# Side-chain changes in a nanobody against a DUF6086 family protein

The target was a DUF6086 family protein, or possibly one domain of it, from an unclassified Undibacterium.

Target sequence: MGYWIGIGDKSIWQPSLTIGKLFIAQIRVMENVLKLESGFVEQASDMFDIHEDQLNVFIAKLCEFQTESRHVVLKSQLLPTLAIMIELFKRVNSGNFEKLLVSEELLAISAEVSKSMPS

Starting nanobody (VHH, 121 residues): EVQLVESGGGLVQPGGSLRLSCAASGRTSNIIAMGWFRQAPGKGRELVASIWVKSSGPYYPDSVEGRFTISRDNAKRMVYLQMNSLRAEDTAVYYCAAFVILGPNSSDFYWGQGTQVTVSS

A model of the two together, with the target as the first chain:
Amino acid sequence: MGYWIGIGDKSIWQPSLTIGKLFIAQIRVMENVLKLESGFVEQASDMFDIHEDQLNVFIAKLCEFQTESRHVVLKSQLLPTLAIMIELFKRVNSGNFEKLLVSEELLAISAEVSKSMPS
Amino acid sequence: EVQLVESGGGLVQPGGSLRLSCAASGRTSNIIAMGWFRQAPGKGRELVASIWVKSSGPYYPDSVEGRFTISRDNAKRMVYLQMNSLRAEDTAVYYCAAFVILGPNSSDFYWGQGTQVTVSS
Repeated sequence: MGYWIGIGDKSIWQPSLTIGKLFIAQIRVMENVLKLESGFVEQASDMFDIHEDQLNVFIAKLCEFQTESRHVVLKSQLLPTLAIMIELFKRVNSGNFEKLLVSEELLAISAEVSKSMPS
Repeated sequence: EVQLVESGGGLVQPGGSLRLSCAASGRTSNIIAMGWFRQAPGKGRELVASIWVKSSGPYYPDSVEGRFTISRDNAKRMVYLQMNSLRAEDTAVYYCAAFVILGPNSSDFYWGQGTQVTVSS
């Protein structure tokens, strides 16, 4: 009934079909912009495996890109997807490392969206 | 490889101050963020300050906001934590941490060995 995004047998996020389609499409666009693989690897229709090391590099570079931009429109366009990515980073990694990478504003937005991100 | 060495810990009275230092060595050009974590006995490790090396200002949780200040000296490859108005609950081992990107598919987290801060009468 929706997307399954996980690591091995562990489910990390199970968005609805519509949210999953939008998220993956946004990620593929951002992969092209950054010229980096994101770590979201399609295993089957609506099933994605997370490759942790790729995800960690991608999120860090996306955070850097968003933070260093002075263009308000670009920062605003990246924010919703990045907020989801930060929550995924938190679920994949332990030790509160997301707090090293992101602004207080983005952490607050990520915490709010996390309430609607079923695993 | 990045190595992190903390110093500056010690015993201090409530209300006092300490300044912790973290010296980074090795391939430090790949560090993108640094911070300080602390761990009290029997508790988990918690962030007390972080700073993004290339841009935006520092982050602090509410428990230390207004009392702790993180800063960096890029020329000396140093990160500092100024701790003021210390309380008994600030007693912990303080760790310096860094997040590093080594390549397009390679990242890592580095920890120092920690420095003890004890706040006691």

The site was largely helical, drawing on target residues from D53 to E68 and from around F97 to E104. Numbering is sequential along each chain and follows no antibody scheme. All structures and binding effects were computed, and none was measured.

## Step 1: F109->P

The binder's F109, in CDR3, rested against target F89 and F97. Changing it to proline gave a far worse predicted binder. The variant could not be placed reliably on the target. Proline probably removed useful hydrophobic bulk and also constrained the loop backbone.

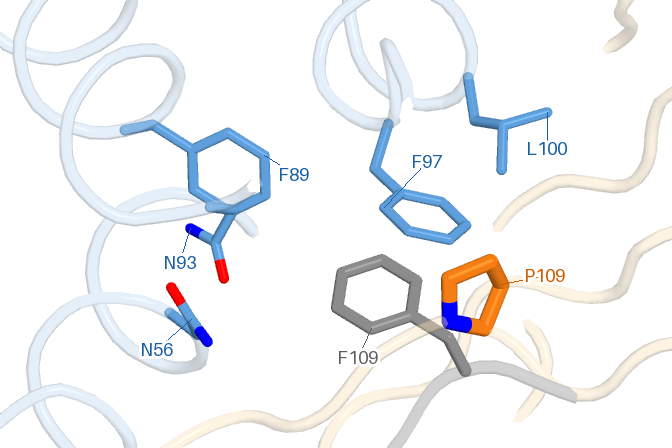
F109->P laid onto the earlier pose, with the old side chain gray, the new one orange and target residues, including F89, F97 and L100, blue. Throughout, dashed lines are the polar contacts of just the one model drawn; the description keeps to bonds found in a majority of the models.

## Step 2: S50->T

In CDR2, the binder's S50 lay against target L100. Once it became threonine, the modelled interaction stayed about as in the running best, and serine was retained. T50 still met L100, and the backbone of binder R45 gained a hydrogen bond to target N96. There seemed to be room for an extra methyl group, but little reward.

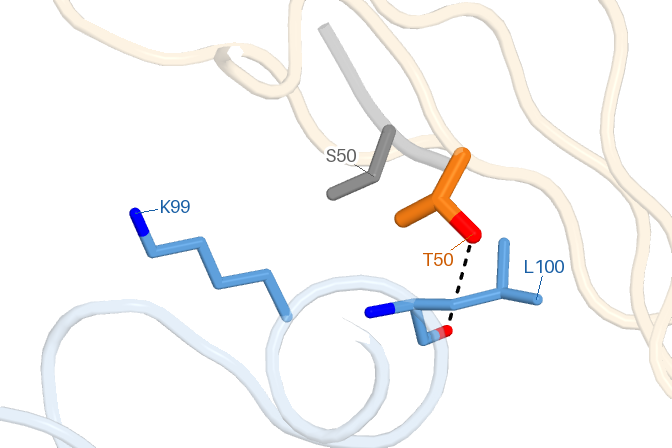
S50->T beside target K99 and L100.

## Step 3: S50->M

The same serine, next to target L100, was changed to methionine. Per the model, binding moved sharply downward from the running best. No dependable pose emerged. Since threonine had been tolerated, the longer side chain probably exceeded the available space.

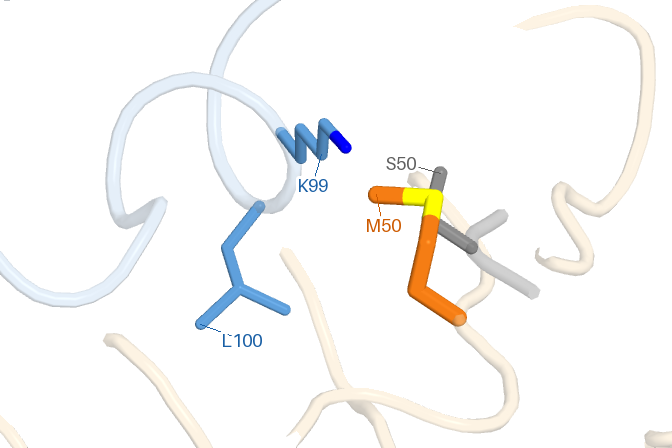
S50->M with target K99 and L100.

## Step 4: G57->S

The binder's G57, in CDR2, had no consistent contact with the target. With serine there, the nanobody was predicted to bind much more strongly, and it became the running best.

S57 hydrogen-bonded to target E68, while binder W52 gained a hydrogen bond to target T67 and contact with E68. Contacts from binder L47 to target K99 and binder Y59 to target E104 were lost. A hydroxyl suits a carboxylate partner, and replacing a flexible glycine may also have steadied the loop.

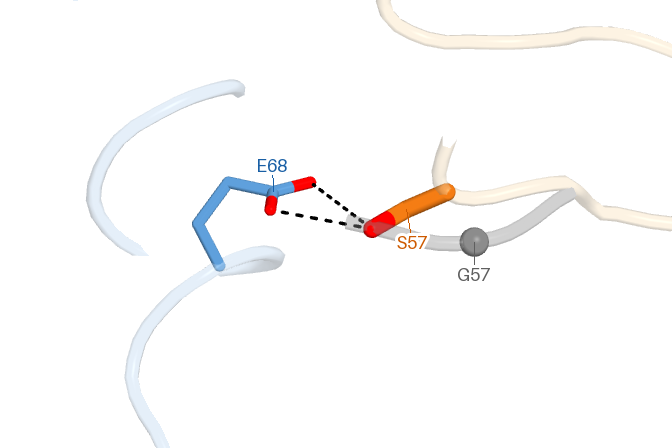
G57->S near target E68, with the old binder laid onto the new pose.

## Step 5: S55->Q

The binder's S55, also in CDR2, hydrogen-bonded to target E68. The change to glutamine was flagged for a possible large loss of predicted affinity and was dropped. Q55 touched E68 without that bond, and the contacts gained in the previous step disappeared. The longer side chain may have pushed the loop back toward its earlier arrangement.

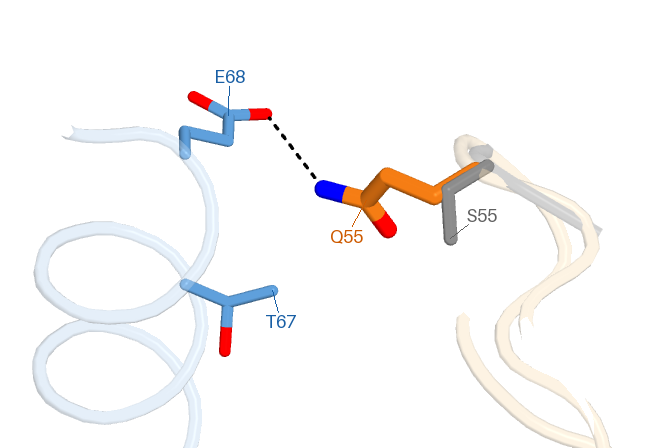
S55->Q near target T67 and E68, with the old binder laid onto the new pose.

## Step 6: S107->T

In CDR3, the binder's S107 only grazed target N56 and V57. Threonine brought essentially no change in predicted binding and was not adopted. It sat more fully against both residues, but binder W52 lost its hydrogen bond to target T67. The two effects may have offset each other.

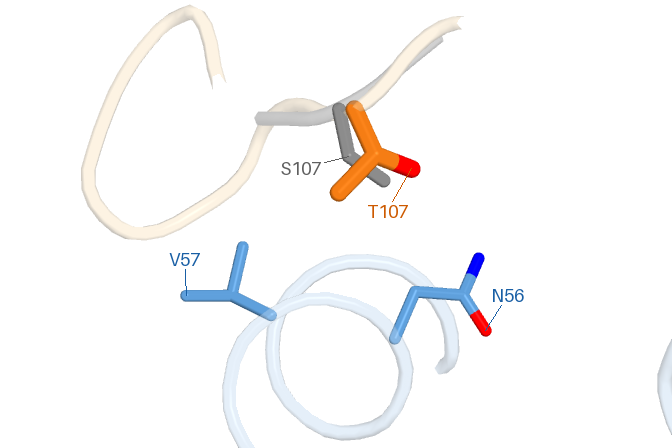
S107->T beside target N56 and V57.

## Step 7: Y59->L

The binder's Y59, in CDR2, contacted target S103 and hydrogen-bonded to the backbone of E104. With leucine in its place, the computed interaction was roughly preserved, and the running best stood.

L59 met target V102 instead. Hydrogen bonds appeared from binder S50 to the target L100 backbone and from the binder D62 backbone to target E104, while binder W52 lost its bond to target T67 and its contact with E68. This looked like an even trade.

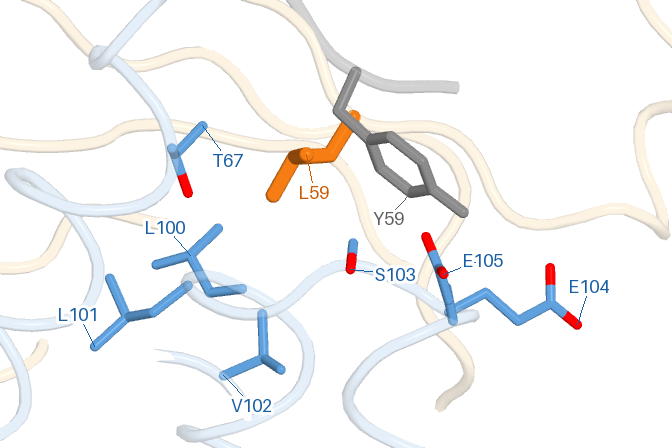
Y59->L among target T67 and L100 through E105.

## Step 8: A33->V

The binder's A33, in CDR1, touched target L100. After the change to valine, modelled binding moved upward, and V33 joined S57 in the running best.

V33 kept the L100 contact, and its extra methyl groups probably fitted that leucine more snugly. Binder W52 now leaned on target T67 without a hydrogen bond and left E68. Binder S57 also lost its bond to target E68, suggesting that this particular bond was dispensable.

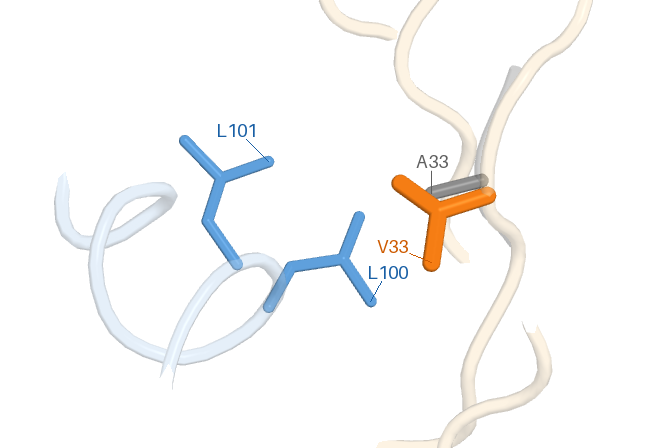
A33->V beside target L100 and L101.

## Step 9: Y59->I

Binder Y59 still touched target S103 and bonded to the E104 backbone. Given isoleucine there, the nanobody was expected to bind less strongly, so tyrosine stayed.

Like leucine, I59 met target V102, and binder S50 bonded to the target L100 backbone, but no new bond from binder D62 appeared. Isoleucine may have compensated less well for the missing tyrosine, although the two changes were made on different backgrounds.

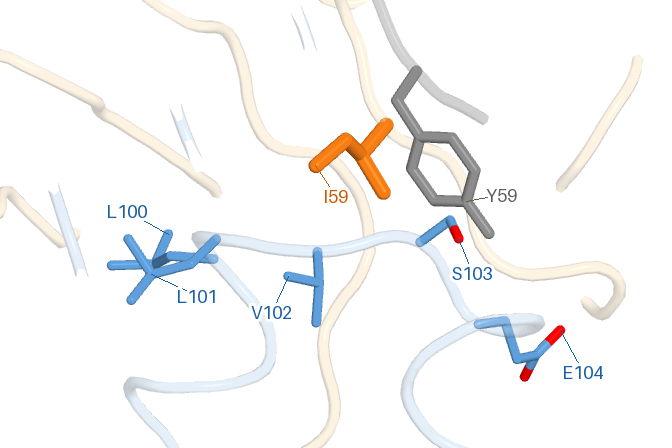
Y59->I with target L100 through E104.

## Step 10: V33->W

The binder's V33, lying against target L100, was changed to tryptophan. The prediction flagged a possible steep fall in affinity, and valine was kept. The variant had no trustworthy placement. A space that accepted alanine and favored valine was probably too small for an indole ring.

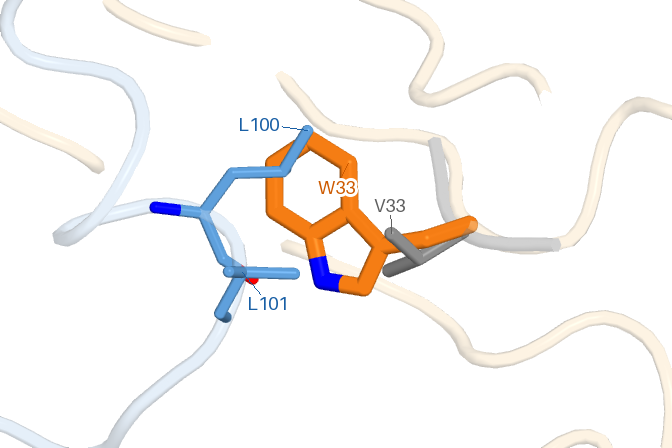
V33->W laid onto the earlier pose, with target L100 and L101.

## Step 11: S55->D

By this point, binder S55 simply rested against target E68. Aspartate there made no real difference to predicted binding and was not carried forward. D55 placed a negative charge near E68, but binder K54 gained a salt bridge to that glutamate, perhaps balancing the repulsion. Being shorter than glutamine, aspartate may also have disturbed the loop less.

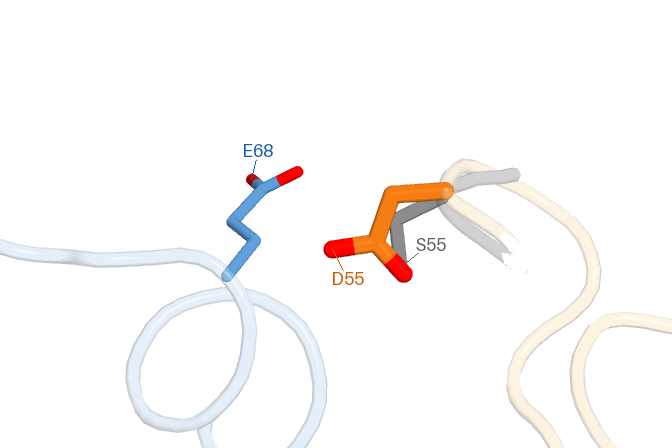
S55->D near target E68.

## Step 12: G35->A

The binder's G35, in CDR1, made only glancing contact with target L100. Once alanine replaced it, the modelled interaction was badly undermined, and glycine stayed.

A35 still hardly reached L100. Binder framework residues F37, L47 and P61 lost their respective contacts with target K99, L100 and E104, although other contacts formed, including a salt bridge from binder K54 to target E68. The added methyl may have shifted how the framework sat on the target.

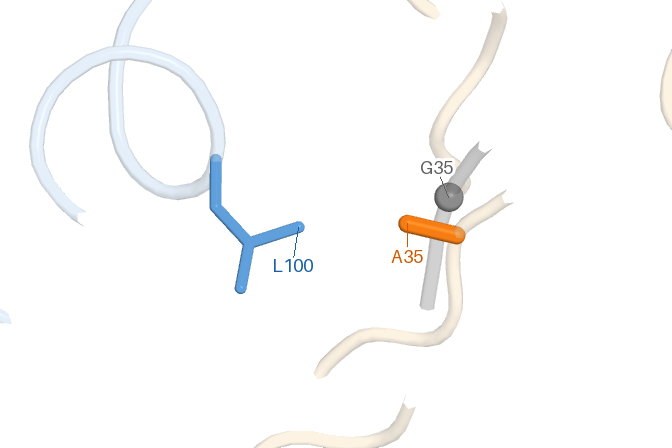
G35->A beside target L100.

## Step 13: P104->R

In CDR3, the binder's P104 brushed target L36, D53, Q54 and V57. With arginine, computed binding moved neither clearly up nor down, leaving the running best in place. R104 lay against L36 and hydrogen-bonded to the backbone of target K35. These contacts brought no evident benefit, possibly because proline's rigidity was lost.

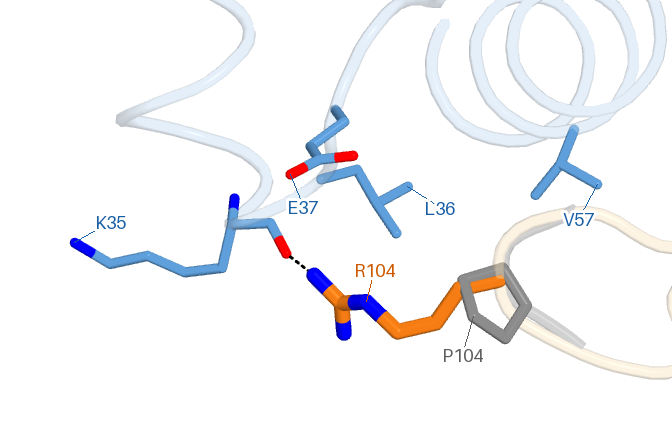
P104->R with target K35, L36, E37 and V57.

## Step 14: S107->R

Binder S107 lightly touched target N56 and V57. Carrying arginine instead, the nanobody was predicted to bind far less strongly, and the change was discarded.

R107 found no stable partner. Binder F99 and D108 picked up target N56, but binder W52 and I101 lost target T67 and K61, respectively. Unlike the small threonine, a long charged side chain may have been accommodated only by shifting the pose.

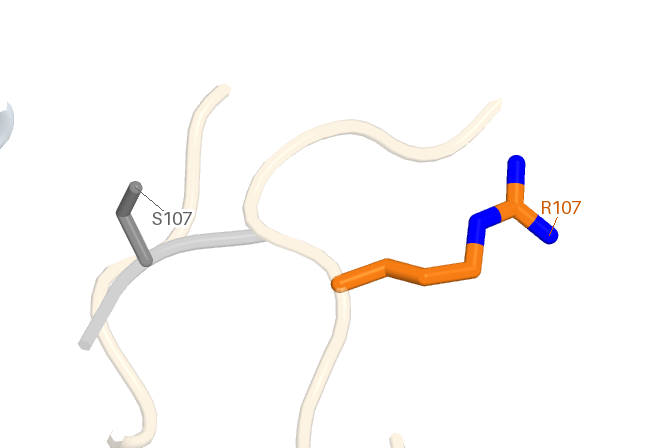
S107->R with the old binder laid onto the new pose and no target residue near enough to draw.

## Step 15: N105->L

The binder's N105, in CDR3, sat against target D53 and Q54. Leucine drew a flag for a possible loss of predicted affinity and was not kept. L105 retained only the Q54 contact. An amide probably suited this polar, acidic patch better than a hydrocarbon of similar size.

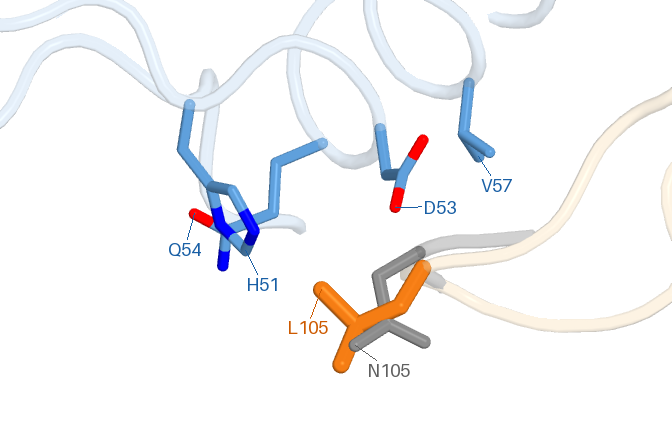
N105->L among target H51, D53, Q54 and V57.

## Step 16: F109->L

In the running best, binder F109 contacted target F97 and L100. Leucine there gave a better predicted binder and was kept.

L109 lay against target E98 instead. Over in CDR2, binder K54 formed a salt bridge with target E68, and binder S55 touched and hydrogen-bonded to target T67. Leucine may have let the nanobody settle differently while keeping the hydrophobic bulk and backbone freedom that proline lacked.

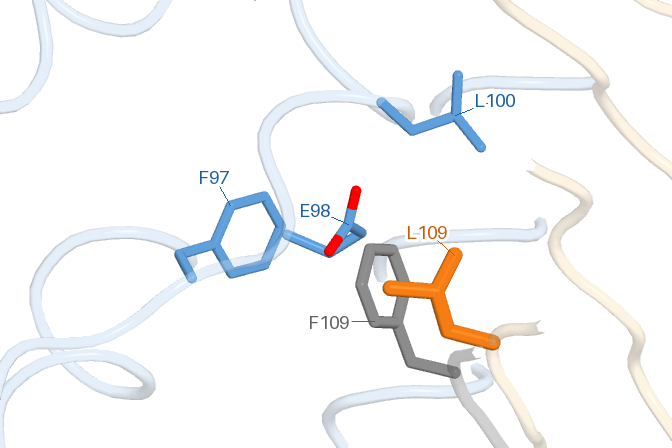
F109->L beside target F97, E98 and L100.

## The design with A33->V/G57->S/F109->L

The best design overall carried A33->V/G57->S/F109->L. It was predicted to bind far better than the starting nanobody, and its interface was modelled with confidence.

Final sequence: EVQLVESGGGLVQPGGSLRLSCAASGRTSNIIVMGWFRQAPGKGRELVASIWVKSSSPYYPDSVEGRFTISRDNAKRMVYLQMNSLRAEDTAVYYCAAFVILGPNSSDLYWGQGTQVTVSS

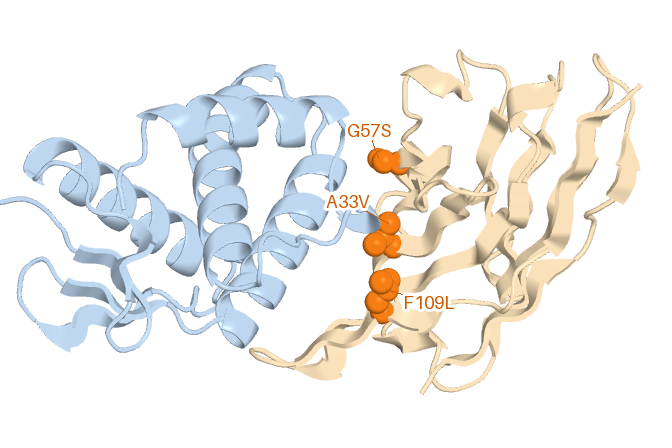
The whole final complex, with the target pale blue, the binder pale orange and the side chains from A33->V/G57->S/F109->L as orange spheres.

## What this target wants from a binder

The predictions favored a close hydrophobic fit around target L100, supplied by binder V33, F37 and L47. Space there appeared tight. Valine was the best residue tried at binder position 33, position 35 preferred glycine, and position 50 accepted serine or threonine.

Along the target helix, binder W52, F99 and I101 provided large nonpolar side chains, though none was varied. Near target T67 and E68, the predictions favored small polar residues at binder positions 55 and 57, beside the salt bridge from binder K54. In the final model, both serines hydrogen-bonded to target T67, with S57 reaching its backbone. Elsewhere on the binder, they favored leucine at 109, asparagine at 105 and a small hydroxyl side chain at 107. Tyrosine at 59, bonded to the target E104 backbone, was matched by leucine but not bettered.

The binder changes to avoid, according to the predictions, were excess bulk near target L100 (V33->W, G35->A, S50->M), long replacements for loop serines (S55->Q, S107->R), proline at 109, isoleucine at 59 and leucine at the polar position 105.